# Shaping an antibody against a DUF1667 domain

The target is a DUF1667 domain-containing protein from Eubacteriales: MKKEMVCISCPMGCHLTVEGEGDNWTVTGNNCKNGERYGIQEMTDPRRILPTTVVIKGAMISRLPVKTAQEIPKGKLFDAMDALSKVVVNAPVKVGDVVLKDVCGTGIDVIATKTMPAV

The starting antibody Fv, numbered sequentially along each chain: VH: QVQLQESGPGLVKPSETLSVTCTVSGGSITKLPLELGWIRQPPGKGLEWIGSIYYLGSAHYNPSLKSRVTISVDTSKNQFSLKLSSVTAADTAVYYCARHYEYFGEDEEGEEYETEFHWGQGTLVTVSS VL: DIQMTQSPSTLSASVGDSVTITCRASQSIFNFLAWYQQKPGKAPKLLIYKASTLQSGVPSRFSGSGSGTEFTLTISSLQPDDFATYYCQQQFSDAETFGQGTKLEIK

Computed backbone of the complex, before any changes:
């Protein structure tokens, strides 16, 4: 398996070539070891933090900004968006409050990123 | 909670091979992107980076030690090890293991990715006749 | 190899003072710099990574700044617990390097 990508692990933006399978990977085009780390990461276990909004009742506005507490598998992002589209919370809410536990079986919670007082 | 514990020989004779093992508990050493490293400190002196290895990636070594040093990983025991050959009194030091986890996001606008740093407590290895 | 030079080598100060320690890299390391605190007989403790990001559990009187080749650690309102040796470390290149350390002593 072989893929070309742009490294985001440092400002140089190296054009990486990542090749391998299973436990055997080769990264070329990197100018530092962070490029090797990034290339292997994206080929073996790509993950993302998912920022989005959920419905909130009793606040000044109707949408609460949230994010996954950690990166979740990239293949779970659509399912996580769908699950969060069904969540409704009630004000007040504080930054860090859990709005959905264990999103899509990832073991990772979704948390509020803004404090919203009740009105 | 991740903890690292070094286990070493205490005393090694000159010209022999120094071997130190780091045991990781409360966390994986096969989680990507994970860097496993070794640092040493001679008594009364500063910190010296020895080398590191990514799980599934390359090892990188301090150029001044490169010909004598090997880092290895034993995933079945959740351990990683340092071997330093042909030791002299100059290799007397406290040896620390370290585990650095950092995930690099593809789109980083407004996102916060997990970063973890863990060091062991250190183990003294003395090189003496 | 990227050389890391700390200054000063030794710094004397009193409780309540503010101090600044500097770290210079021989070439750009962007923001890939960490600061550590070490007390005698103890392992180094991470204070700051990526030049300015405070590690969880570290008091806010510690701050880091800089990018490229010039970096500073500032400790405001020194406490008795802050008298220790401080190291910078570049984490950019294949062969990481530490500064030689700065000993912060009570005056």
């Amino acid at each position: 398996m072989k893929k070309e990508m742009v490294c985001i692990s440092c400002p140089m933006g190296c054009h990486l070539t990542v090749e391998g399978e299973g436990d055997n990977w080769t990264v070329t085009g990197n100018n530092c070891k962070n490029g090797e780390r990034y290339g292997i990461q994206e080929m073996t276990d790509p993950r993302r933090i998912l920022p989005t909004t959920v419905v909130i009742k009793g606040a000044m506005i109707s949408r609460l900004p949230v994010k996954t507490a950690q990166e979740i598998p990239k293949g779970k992002l659509f399912d996580a968006m769908d699950a969060l589209s069904k969540v409704v919370v009630n004000a007040p809410v504080k930054v860090g409050d859990v709005v959905l536990k264990d999103v899509c079986g990832t073991g990772i919670d979704v948390i509020a990123t803004k404090t919203m007082p009740a009105v | 909670q991740v903890q690292l514990q070094e286990s070493g020989p205490g005393l090694v004779k000159p010209s022999e091979t120094l071997s130190v093992t780091c045991t990781v508990s409360g966390g994986s050493i096969t989680k990507l992107p994970l860097e496993l490293g070794w640092i040493r400190q001679p008594p009364g002196k500063g910190l010296e980076w020895i080398g590191s290895i990514y799980y599934l990636g390359s090892a990188h070594y301090n150029p001044s030690l490169k010909s004598r040093v090997t880092i290895s990983v034993d995933t079945s025991k959740n351990q990683f090890s340092l071997k330093l050959s042909s030791v002299t009194a100059a290799d007397t030091a406290v040896y620390y293991c370290a585990r650095h986890y950092e995930y690099f996001g593809e789109d980083e606008e407004g996102e916060e990715y997990e970063t973890e740093f863990h060091w062991g407590q250190g183990t003294l290895v003395t090189v003496s006749s | 190899d990227i050389q890391m030079t700390q200054s000063p080598s030794t710094l004397s100060a009193s409780v309540g003072d503010s101090v600044t320690i500097t770290c210079r890299a021989s070439q750009s390391i962007f923001n890939f710099l960490a600061w550590y605190q070490q007390k005698p007989g103890k392992a180094p403790k991470l204070l700051i990574y990526k030049a300015s990001t405070l590690q969880s559990g570290v008091p806010s009187r510690f701050s880091g700044s800089g990018s490229g080749t010039e970096f500073t650690l500032t400790i405001s309102s020194l406490q008795p617990d802050d008298f220790a040796t401080y190291y910078c470390q570049q984490q950019f290149s294949d062969a990481e390097t530490f500064g030689q350390g700065t000993k912060l002593e009570i005056k």

Every structure and outcome here reflects how a prediction model sees the interface, and none comes from a lab measurement.

## VH CDR-H1 and CDR-H2

We begin with VH T30K, in CDR-H1, and this design is predicted to bind more tightly than the starting antibody. Why? The contacts don't tell us. The starting antibody has no reliable placement on the target, and the new VH Lys30 makes no lasting contact. We keep the mutation, so this becomes the parent sequence, the one we build on and compare against.

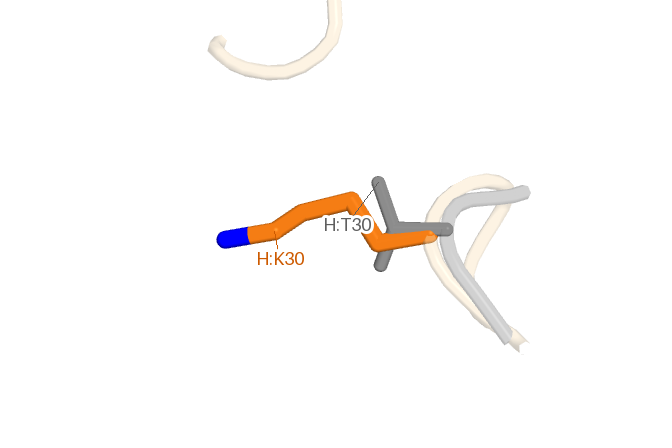
VH T30K, with no target residue near enough to draw; in the close-ups, old side chains are gray, new ones orange and target residues blue. Here and below, any dashes link polar atoms that lie close in one sampled model; the text counts only contacts that most of the models share.

Now take VH Y54L and L56G together, in CDR-H2. The result is a far better predicted binder, and both mutations enter the parent sequence. VH Tyr54 lies against the target's Lys33, Glu36 and Arg37, and the smaller leucine keeps Glu36 and Arg37. (Throughout, residues without a VH or VL label belong to the target.) VH Leu56 rests on Asp23, whereas glycine forms a backbone-to-backbone hydrogen bond with Trp25, in a strand.

Meanwhile, VH Leu32 and VH Pro33 settle onto Ile40, although CDR-H3 gives up some contacts. Shedding bulk may let the antibody sit closer, but we cannot divide the credit between the mutations.

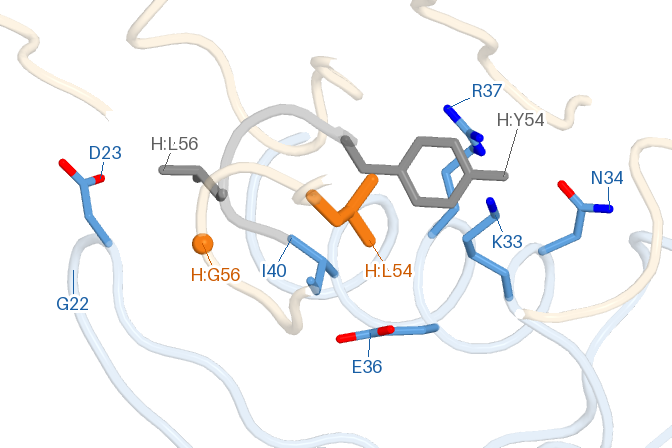
VH Y54L and L56G, with target Asp23, Lys33, Glu36, Arg37 and Ile40.

## CDR-H3 and the neighbouring VL loops

In CDR-H3 we combine VH F104L, E106P and D107Y, and the design is predicted to bind more tightly. Like the phenylalanine it replaces, VH Leu104 nestles against Asn34, Arg37 and Tyr38, with a backbone hydrogen bond to Gln41. The bigger shift is further along. VH Glu106 and VH Asp107 reach toward Ile49 and Glu71, and the aspartate forms a salt bridge with Lys67. Their replacements face a different loop: proline touches Ile8, while tyrosine bonds to the Ile8 backbone and covers Ser9, Cys10 and Pro11.

That largely nonpolar stretch plausibly suits rings better than acids. VH Tyr103 also gains hydrogen bonds to Gln41 and Glu42. All three mutations go forward as a group.

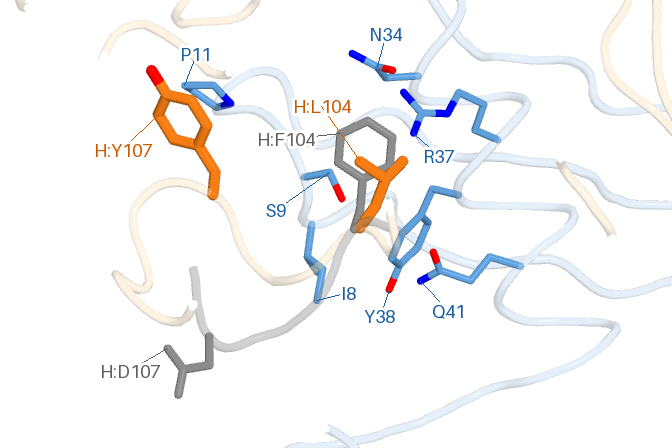
VH F104L and D107Y, with target Ile8, Ser9, Pro11, Asn34, Arg37, Tyr38 and Gln41.

Over in CDR-L3, VL F92Q leaves predicted binding about the same. Glutamine leans on Cys32 as phenylalanine does, though the backbone hydrogen bond to Lys33 disappears. Neither the ring nor that bond seems essential, and the parent sequence stands.

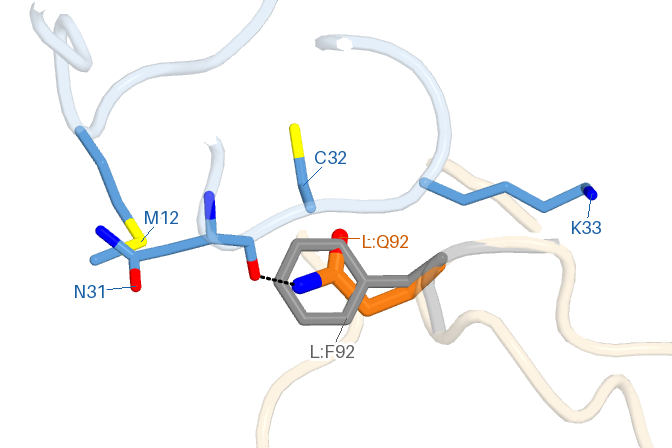
VL F92Q, with target Met12, Asn31, Cys32 and Lys33.

Back in CDR-H3, VH L104K gives a far poorer predicted binder. Leucine fits against the helix bearing Asn34, Arg37 and Tyr38; lysine touches only Ser9. The backbone bond to Gln41 goes, and neighbouring VH Tyr103 loses its bonds to Gln41 and Glu42. A spot that accepts phenylalanine and leucine probably needs a hydrophobic group, and a positive charge beside Arg37 would be especially awkward. Leucine stays.

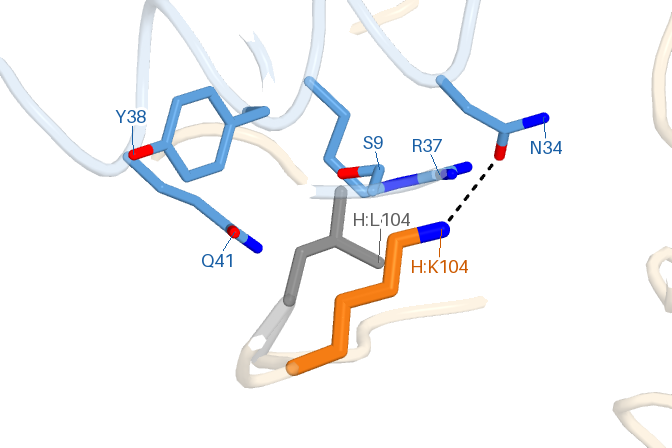
VH L104K, with target Ser9, Asn34, Arg37, Tyr38 and Gln41.

One position earlier, VH Y103E is predicted to bind much more weakly. Look at what the tyrosine does: it packs against Gln41, Arg47 and Glu71, and hydrogen-bonds to Gln41, Glu42 and the Arg47 backbone. Glutamate trades all that for a contact with Arg48, and other CDR-H3 residues let go of Ile49 and Lys67. It has no ring, cannot donate a hydrogen bond when charged, and is likely repelled by Glu42 and Glu71. We discard it.

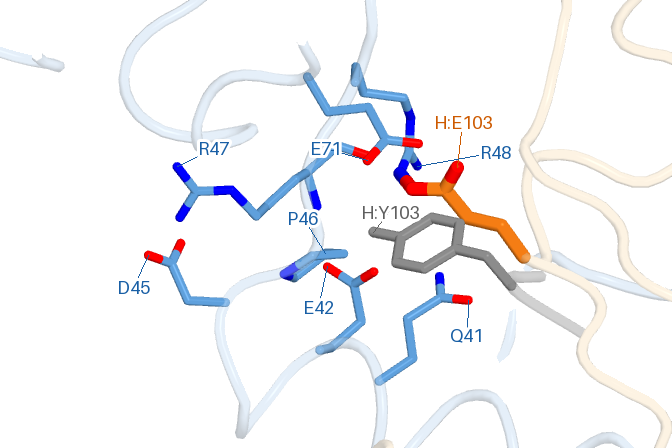
VH Y103E, with target Gln41, Glu42, Arg47, Arg48 and Glu71.

The next design joins VH S52R, in CDR-H2, with VH Y103F and Y107T, and its predicted binding is far weaker. VH Ser52 hydrogen-bonds to Lys33, while arginine pairs with Glu36 instead. VH Phe103 still meets Gln41 and Arg47, but lacks the hydroxyl and makes none of tyrosine's hydrogen bonds. VH Thr107 merely grazes Ile8, leaving Ser9 to Pro11 behind. Losing the tyrosines is a plausible cause, though the arginine could contribute too. None of these is kept.

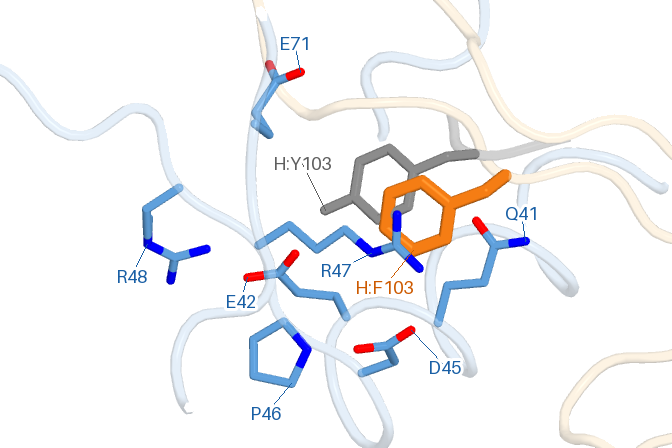
VH Y103F, with target Gln41, Glu42, Arg47 and Glu71.

Pair VH E111G, in CDR-H3, with VL F32M, in CDR-L1, and we get a poorer predicted binder. VH Glu111 lies on Ile49 and forms a salt bridge with Lys67; glycine holds on to neither. VL Phe32 touches Cys10 and Asn34, and methionine retains only Cys10. The bond from VH Tyr103 to Gln41 also goes. Glycine may loosen the long loop, but this pair cannot isolate that effect. The parent sequence is unchanged.

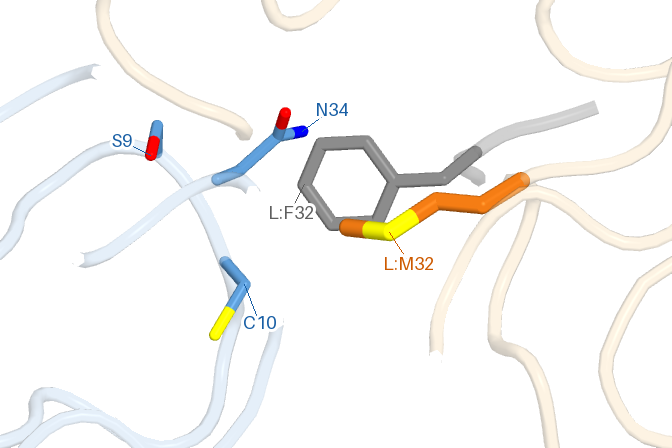
VL F32M, with target Ser9, Cys10 and Asn34.

## Around the target's Lys33 to Thr44 helical stretch

Here we combine VH L32S in CDR-H1, VH E102P in CDR-H3 and VL D94E in CDR-L3. The design is predicted to bind far more weakly. Leucine spans Asp23, Ile40 and Thr44; serine hydrogen-bonds to Asp23 and Thr44 but leaves the hydrophobic Ile40. VH Pro102 touches Arg37 without the backbone bond that glutamate makes there. VL Glu94 preserves aspartate's backbone bond to Lys33.

Once again, VH Tyr103 loses its bonds to Gln41 and Glu42. Lost hydrophobic packing or a reshaped CDR-H3 could each be responsible, and we drop the set.

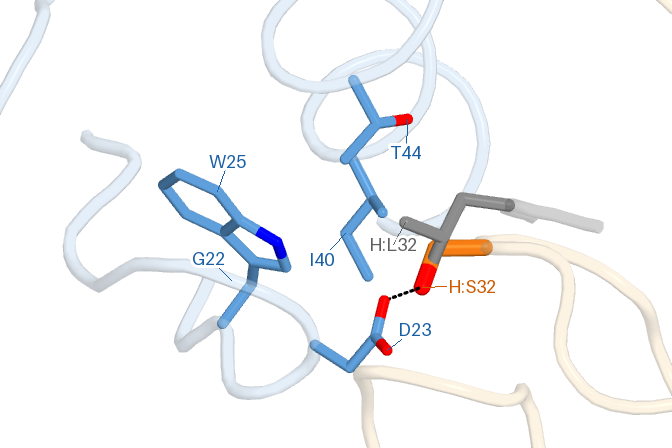
VH L32S, with target Asp23, Trp25, Ile40 and Thr44.

With VH H60Y in CDR-H2, VH E111W and VL D94W, predicted binding is essentially unchanged. VH Tyr60 keeps histidine's hydrogen bond to Glu36 and adds packing on that residue and Lys33. VH Trp111 exchanges the Lys67 salt bridge for packing on Lys67 and Pro51, while staying on Ile49. VL Trp94 spreads across Asn30 to Lys33 in place of a backbone bond.

Elsewhere, backbone bonds from VH Gly105 to Ser9 and from VL Phe92 to Lys33 vanish. Gains and losses may simply cancel, so we stay with the parent sequence.

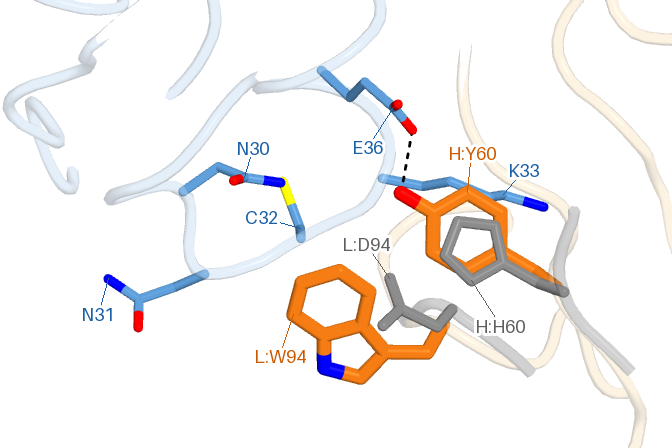
VL D94W and VH H60Y, with target Asn30, Asn31, Cys32, Lys33 and Glu36.

## The target loops around Arg47, Ile8 and Glu71

VH Y101W, in CDR-H3, is a poorer predicted binder. Tyrosine hydrogen-bonds to Arg47, while tryptophan finds no stable partner. The salt bridge from VH Glu114 to Arg47 disappears as well, suggesting that the tyrosine helps hold that arginine in position. We retain tyrosine.

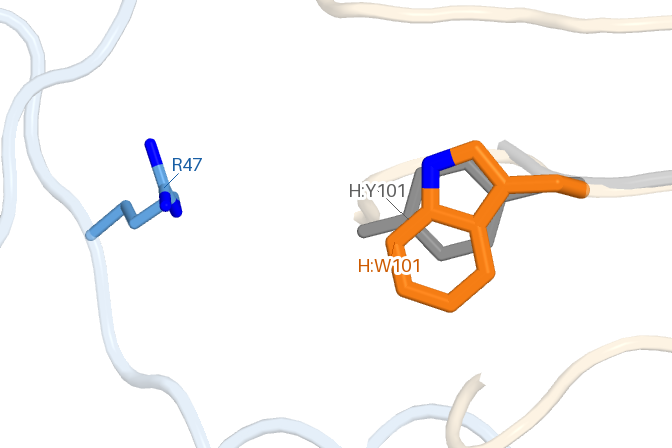
VH Y101W, with target Arg47.

Further along the loop, VH P106F also weakens predicted binding. Both side chains touch Ile8, so their own contacts explain little. VH Gly105 loses its bond to Ser9, but the previous design with added aromatics tolerated that loss. Perhaps proline's restricted backbone helps shape the loop. It remains in the parent sequence.

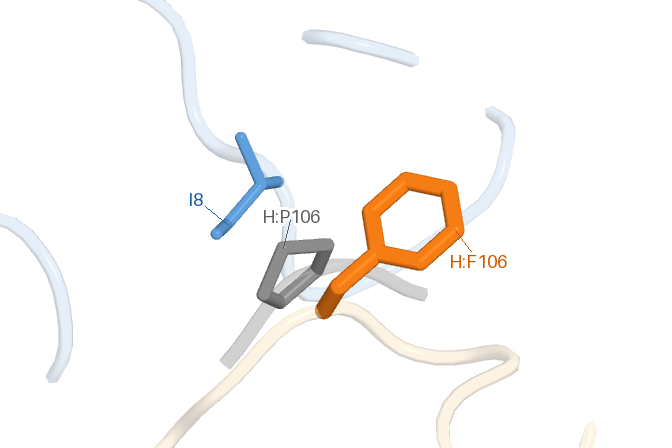
VH P106F, with target Ile8.

For VH H60S together with VL F32R, the prediction hardly moves. Serine gives up histidine's bond to Glu36 and only brushes Lys33. Arginine abandons phenylalanine's contacts with Cys10 and Asn34, and brings a like charge near Arg37. A new salt bridge from VH Glu35 to Arg37 might compensate, although it also appears in several poorer predicted binders. These positions seem forgiving, but neither mutation is adopted.

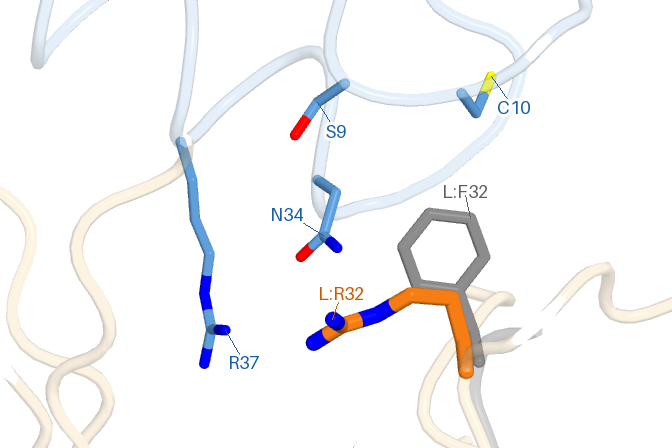
VL F32R, with target Ser9, Cys10, Asn34 and Arg37.

Reversing a CDR-H3 charge with VH E114R gives a design predicted to bind more weakly. Glutamate forms a salt bridge with Arg47, despite sitting near the acidic Glu71. Arginine removes that like-charge pairing and keeps the backbone bond to Glu71, but loses the bridge, and VH Tyr103 loses its bond to Gln41. Pairing with Arg47 apparently matters more than avoiding Glu71, so glutamate stays.

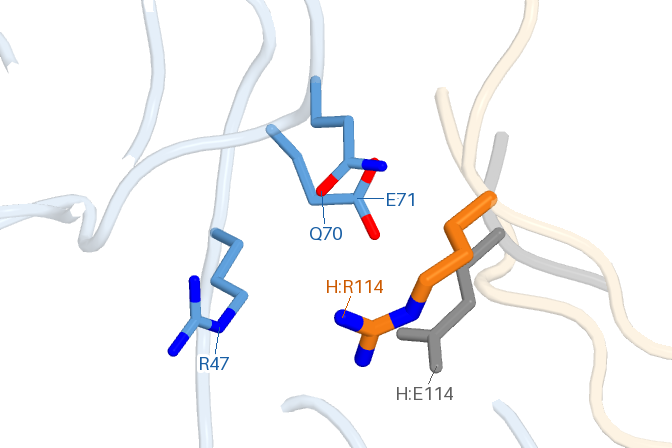
VH E114R, with target Arg47, Gln70 and Glu71.

## The whole interface

The best design carries VH T30K, Y54L, L56G, F104L, E106P and D107Y, with VL unchanged. It has a confidently modelled interface and is predicted to bind far more tightly than the starting antibody.

Its sequence is: VH: QVQLQESGPGLVKPSETLSVTCTVSGGSIKKLPLELGWIRQPPGKGLEWIGSILYGGSAHYNPSLKSRVTISVDTSKNQFSLKLSSVTAADTAVYYCARHYEYLGPYEEGEEYETEFHWGQGTLVTVSS VL: DIQMTQSPSTLSASVGDSVTITCRASQSIFNFLAWYQQKPGKAPKLLIYKASTLQSGVPSRFSGSGSGTEFTLTISSLQPDDFATYYCQQQFSDAETFGQGTKLEIK

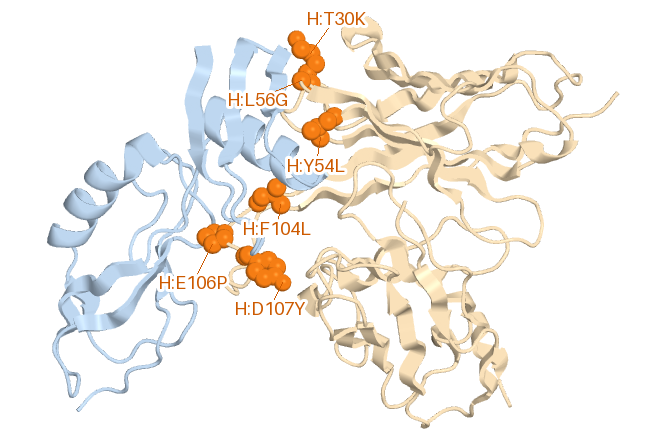
The complete final complex, with the target pale blue, the antibody pale orange and side chains that differ from the start shown as orange spheres.

So what does this target want? The predictions favor an interface carried by CDR-H3: a hydrophobic side chain at VH 104 against Asn34, Arg37 and Tyr38, and tyrosine at VH 103 to both pack and hydrogen-bond around Gln41, Glu42 and Arg47. They favor tyrosine at VH 101 and an acid at VH 114 for Arg47, and proline at VH 106 beside Ile8.

Combined mutations give less certain support for tyrosine at VH 107 over Ser9 to Pro11, leucine at VH 32 on Ile40, and leucine and glycine at VH 54 and 56. VH 60, VL 32 and VL 92 appear more tolerant.

The predictions argue against glutamate at VH 103, positive charge at VH 104 or 114, and larger rings at VH 101 or 106. Be wary, too, of mutations that cost VH Tyr103 its bond to Gln41, a loss that recurs among the poorer predicted binders.